Designing a minibinder against an acyl carrier protein

The target is an acyl carrier protein from Actinomycetes.

Target sequence: MYDQIKHLLVSAFHVDVAEVAPEASLEDLGLDSLDIVELAWALETELRVRITDDELAELQQVSAIVQLAQERAANVV

Starting binder sequence: SPLESVRELQRAILAKFIEEAYAEGRSPEEIARIAREALAAFDAGMDYVEENVPPDEQEPAGLEVLRAFREALRQ

Predicted complex (target, then binder):
């Protein structure tokens, strides 16, 4: 999951691959609220994981986002 | 259509911009002017993609038009 989200940040949002780290925040990576709306859309459409832009903005940290994405991908009932 | 999902995303982005601009206390007239200018450019770019880009390449091209739309809203 981490590598998939990292790839998405680099390829779709032109984030510098060197800046992506588990402890980095979306703000540190240069994403604002409008970018976060698109990130939520991309997570659902490309990775089939539903996390809202509000949740992403609250979490901020890449590792927290990855953990939530793993939980929601694995725990579909 | 490949461009329909881009238009849905455009609407969500505009809604977020409007919500935050009102919360920041920006005037309705300023918000409307920025939105109209950005939408006019977005619509023109989307028309270009629809008319000139092969269907299997339209979504990536539309997302680039959407990037310019986001930048226009930031002004």
């Amino acid at each position: 999951m981490y590598d998939q989200i990292k790839h998405l940040l680099v390829s779709a949002f032109h984030v510098d691959v060197a800046e992506v780290a588990p402890e980095a925040s979306l703000e540190d990576l240069g994403l604002d609220s409008l970018d976060i709306v698109e990130l939520a859309w991309a997570l659902e459409t490309e990775l089939r994981v539903r996390i809202t832009d509000d949740e992403l903005a609250e979490l901020q940290q890449v590792s927290a986002i990855v953990q939530l994405a793993q939980e929601r991908a694995a725990n579909v009932v | 259509s490949p461009l329909e999902s881009v238009r849905e995303l455009q609407r969500a982005i505009l809604a977020k911009f409007i919500e935050e601009a009102y919360a920041e206390g920006r005037s309705p007239e300023e918000i409307a002017r920025i939105a109209r200018e950005a939408l006019a450019a977005f619509d023109a770019g989307m028309d270009y993609v629809e008319e000139n880009v092969p269907p299997d390449e339209q979504e990536p091209a539309g997302l680039e038009v959407l990037r310019a739309f986001r930048e226009a809203l930031r002004q």

All structures and outcomes here are computed rather than measured, with each mutation judged by comparing predicted interfaces.

1. K16, in the binder's first helix, lies against target L34 and V37 and forms salt bridges with D53 and D54. What does K16E do? It is predicted to weaken binding greatly, so the starting design remains the baseline. No reliable bound arrangement emerges, probably because a negative side chain now faces two negative aspartates.

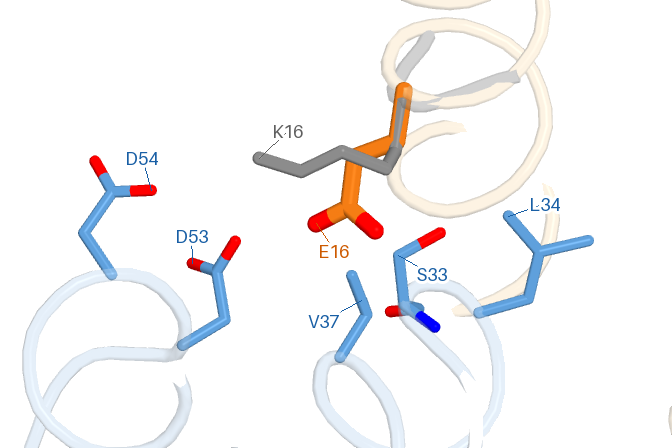
K16E overlaid on the earlier pose near target L34, V37, D53 and D54, with the old side chain gray, the new one orange and target residues blue. The close-ups each come from a single predicted structure, whose polar contacts are dashed; a bond that most other predictions lack is treated as absent in the text.

2. In the binder's third helix, R67 touches and hydrogen-bonds to target H14, while L73 rests on target L34. How does R67F/L73M fare? This candidate underperforms the baseline badly in silico and is dropped. Its placement is too uncertain to assign contacts. Either mutation, or the combination, could be responsible.

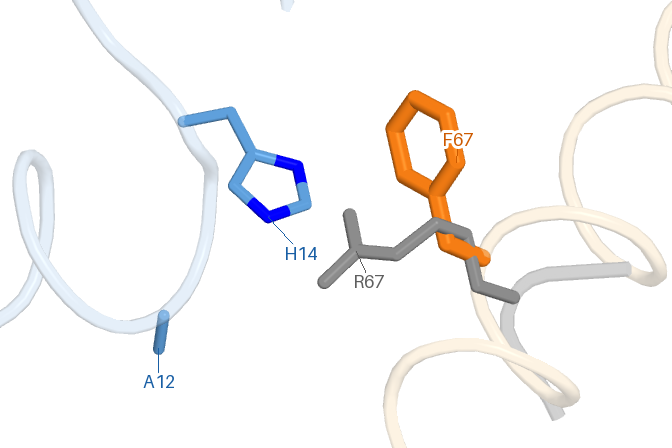
R67F beside target A12 and H14.

3. Binder S5, in the first helix, only grazes target W41. Does S5G matter? Predicted affinity increases, and S5G enters the baseline. The glycine has equally little contact with W41, so the contacts do not explain the gain.

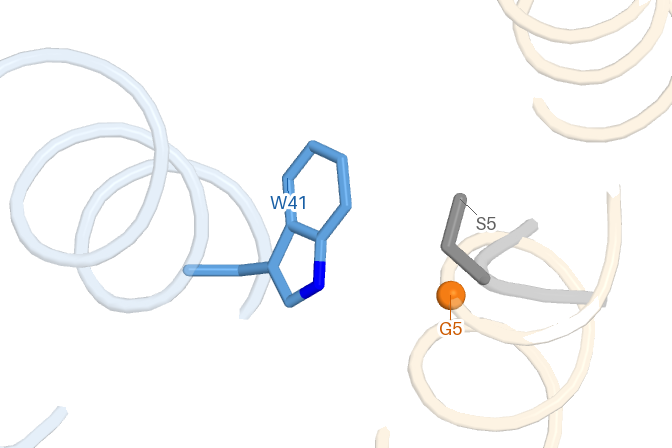
S5G near target W41.

4. Binder R70, in the third helix, leans on target L34 and forms salt bridges with D35 and E38. What follows from R70Y? The mutation is predicted to destabilize the complex severely and is not kept. The binder cannot be placed with confidence, plausibly because a bulky, neutral ring cannot replace a positive charge between two acidic residues.

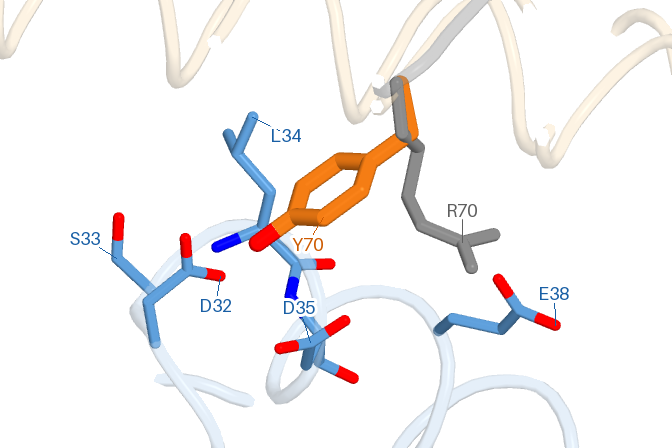
R70Y overlaid on the earlier pose near target L34, D35 and E38.

5. The binder's A12, in the first helix, brushes target V37, and its L66, in the third, has no consistent target contact. What is the effect of A12R/L66V? The candidate is predicted to bind more tightly, and both mutations are carried forward. R12 lies against target W41 and forms a salt bridge with E44, while V66 still lacks a steady partner. Binder R67 also gains a salt bridge with target E38. Because the mutations arrive together, neither can take the credit alone.

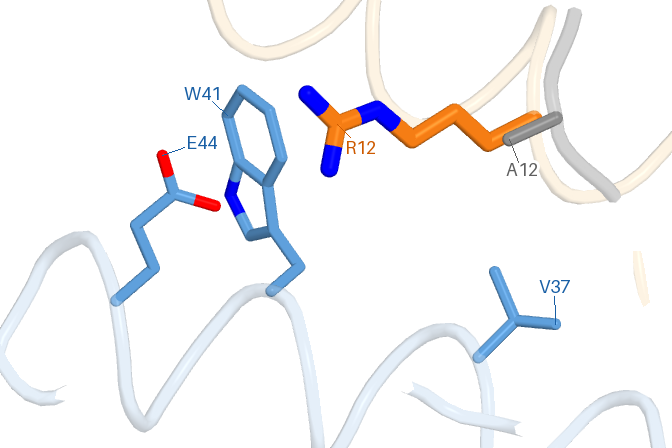
A12R with target V37, W41 and E44.

6. What happens when binder R70, with its contacts to target L34, D35 and E38, becomes lysine in R70K? Predicted affinity increases sharply, making this the new baseline. K70 keeps the packing and both salt bridges, and binder R67 gains a hydrogen bond to the backbone of target A12. Lysine's more compact charged group may fit better between the two acids, though such similar contacts leave the size of the gain unexplained.

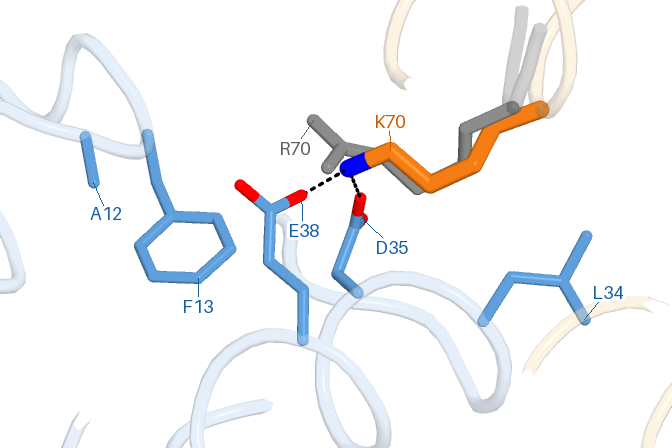
R70K among target A12, F13, L34, D35 and E38.

7. Binder K70 now spans target L34, D35 and E38. How does K70S compare? It is predicted to bind more weakly, so lysine stays. Serine only skims L34 and E38 and makes neither salt bridge. Elsewhere, binder I13 reaches target E38, binder R67 pairs with target D35, and binder R74 meets target L34, while binder L9 leaves target V37. These shifts apparently cannot make up for the missing charge and reach.

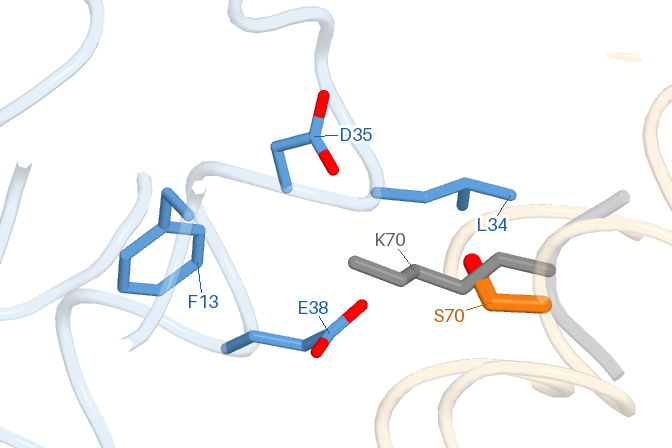
K70S with target F13, L34, D35 and E38.

8. Near the end of the third helix, binder R74 forms salt bridges with target D32 and D35. What does R74L bring? It is predicted to weaken binding and is set aside. Leucine settles against target L34, but that nonpolar contact seems to be worth less than the charge pairing it replaces.

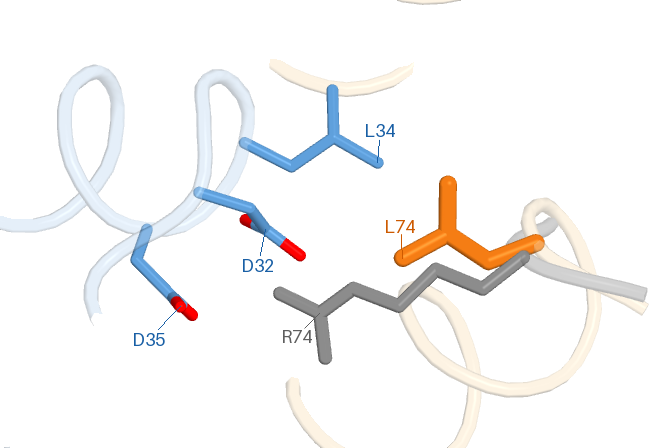
R74L beside target D32, L34 and D35.

9. Binder R67 touches target A12, hydrogen-bonds to its backbone and forms a salt bridge with target E38. How does the complex respond to R67Y? Predicted affinity is about the same, and the baseline stands. Tyrosine makes no lasting target contact, which suggests that the arginine's interactions add little net benefit, perhaps because water competes well for these polar groups.

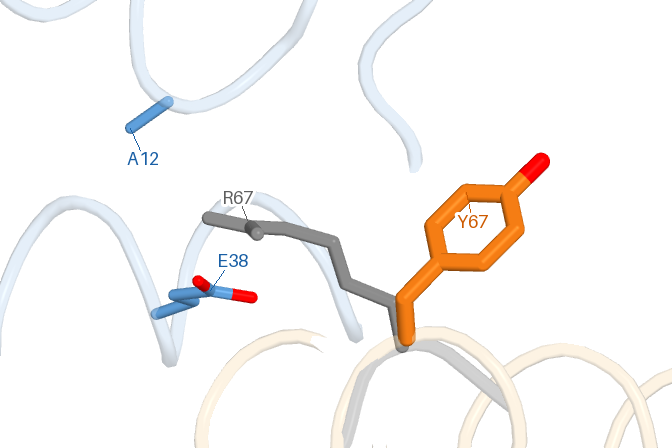
R67Y near target A12 and E38.

10. Binder L63, in the third helix, sits against target W41. What comes of L63F? The candidate performs on a par with the baseline in silico and is not adopted. Phenylalanine hardly meets W41, although binder E8 and R12 now rest on that ring. Binder L9 loses target V37, and binder R67 trades its salt bridge with target E38 for contact with H14. The gains and losses may cancel.

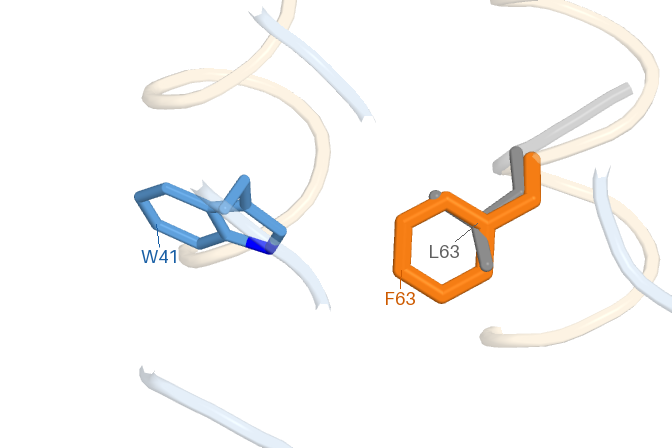
L63F next to target W41.

11. In the first helix, binder L9 nestles against target V37, E38 and W41, and binder I13 against target L34 and V37. What does L9T/I13V do? Predicted affinity decreases steeply, and the pair is discarded. Both smaller side chains lose V37 while keeping their other partners. Binder E8 and R12 take over from binder L63 on target W41, and binder R67 swaps target E38 for H14. Poorer nonpolar coverage of V37 is a likely cause, though the two mutations' effects cannot be separated.

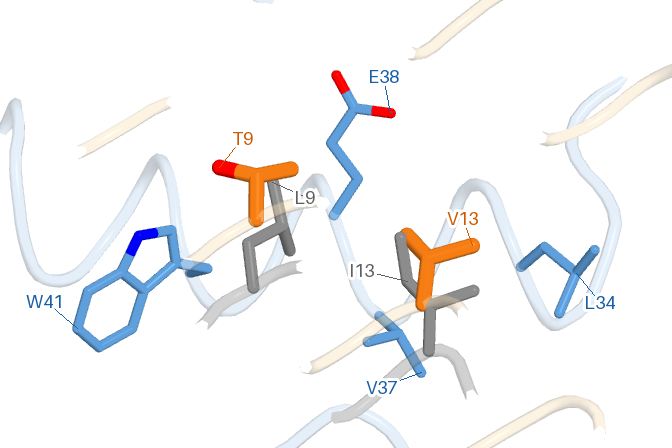
L9T/I13V with target L34, V37, E38 and W41.

12. In the baseline, binder R12 forms a salt bridge with target E44. What if R12A restores the original residue? Predicted binding is essentially unchanged, and R12 is retained. Alanine merely brushes target V37, so the salt bridge looks dispensable here. This raises doubt about whether arginine drives the gain in candidate 5, although the baseline has since acquired K70.

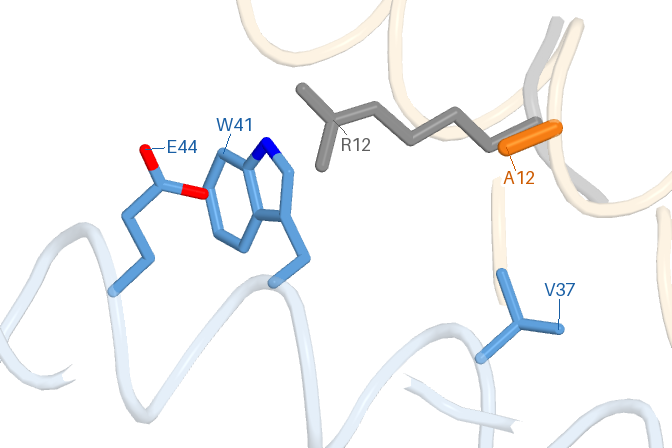
R12A near target V37, W41 and E44.

13. Binder E20, in the first helix, hydrogen-bonds to target S33. How does E20L perform? It is predicted to bind about as tightly as the baseline, which stays in place. Leucine cannot form the bond and scarcely reaches S33, implying that this interaction contributes little.

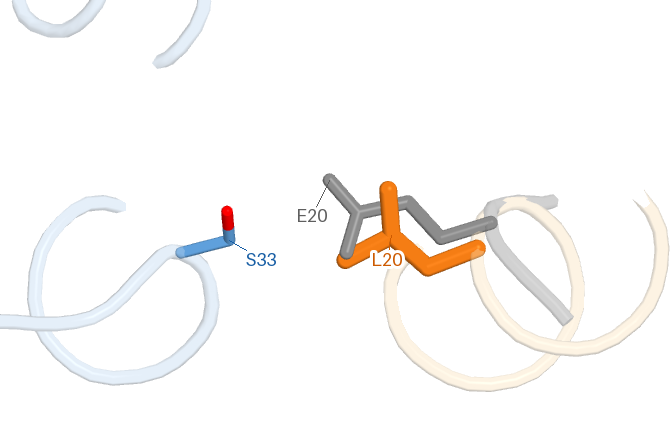
E20L beside target S33.

14. Binder E59, in the third helix, has only glancing contact with target W41. What is the result of E59L? The predicted stability of the complex holds level, and E59 remains. Leucine is just as marginal at W41, so its nonpolar surface probably goes unused. Binder R67 loses its salt bridge with target E38 at no evident cost.

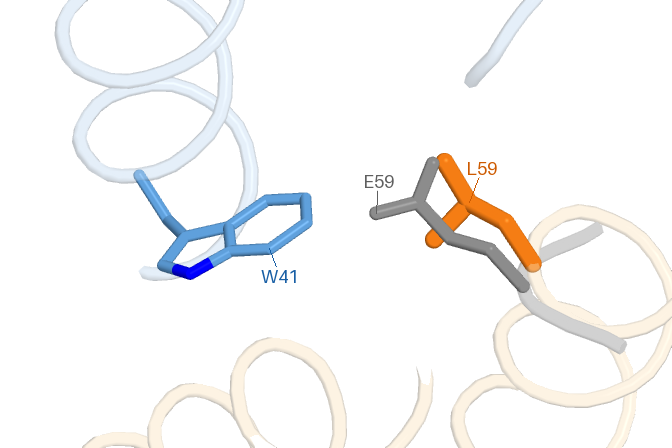
E59L near target W41.

15. Binder F17, in the first helix, lightly touches target L34. Does F17Y make a difference? The two designs are roughly tied in silico, so the baseline keeps F17. Tyrosine makes the same faint contact, and its added hydroxyl seems to find no partner.

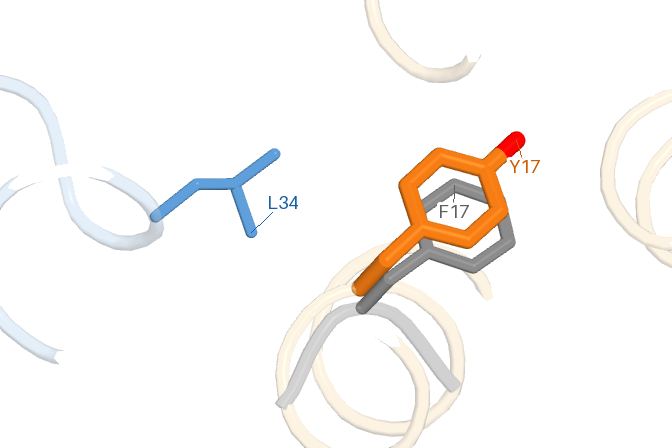
F17Y beside target L34.

16. Binder L9 covers target V37, E38 and W41, while binder K70 touches target L34 and pairs with D35 and E38. Where does L9I/K70N lead? The candidate is predicted to bind far more weakly and is rejected. It has no dependable bound position. Losing the charge at position 70 would fit the serine and tyrosine results, but the altered branching at position 9 may also contribute.

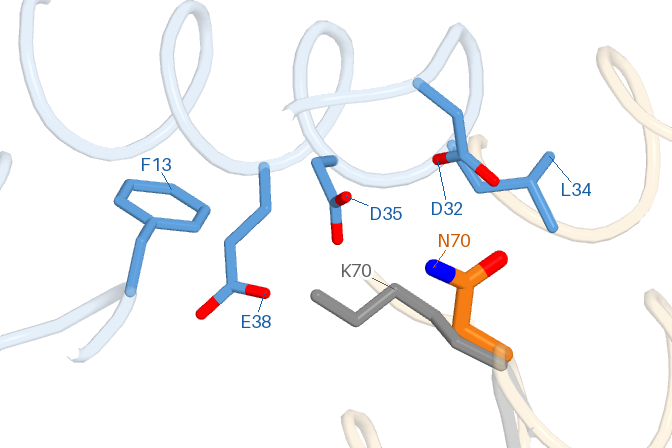
K70N overlaid on the earlier pose near target L34, D35 and E38.

The best design overall is candidate 6, which carries S5G/A12R/L66V/R70K and is predicted to bind far more tightly than the starting binder, with a confidently modelled interface.

Final binder sequence: SPLEGVRELQRRILAKFIEEAYAEGRSPEEIARIAREALAAFDAGMDYVEENVPPDEQEPAGLEVVRAFKEALRQ

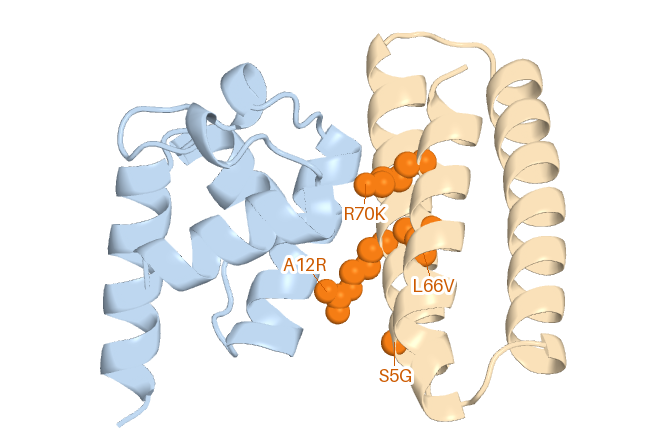
The final complex, with the target pale blue, the binder pale orange and side chains that differ from the start as orange spheres.

The predictions favor a binder that covers the target's nonpolar L34, V37 and W41 and places positive charges against the surrounding acids. Binder L9 and I13 supply the central packing, with L63 and L73 alongside. The charges that appear to matter most are binder K16 facing target D53 and D54, binder K70 facing target D35 and E38, and binder R74 facing target D32 and D35. At position 70, lysine is strongly preferred even to arginine.

The predictions also favor glycine at binder position 5 and the A12R/L66V pair, for reasons that remain unclear. Binder positions 12, 17, 20, 59, 63 and 67 each tolerate the single replacement tried, so a modelled contact is not always a necessary one. The changes to avoid in the binder are reversing the charge at 16, removing it at 70 or 74, shrinking 9 and 13 together, and combining R67F with L73M.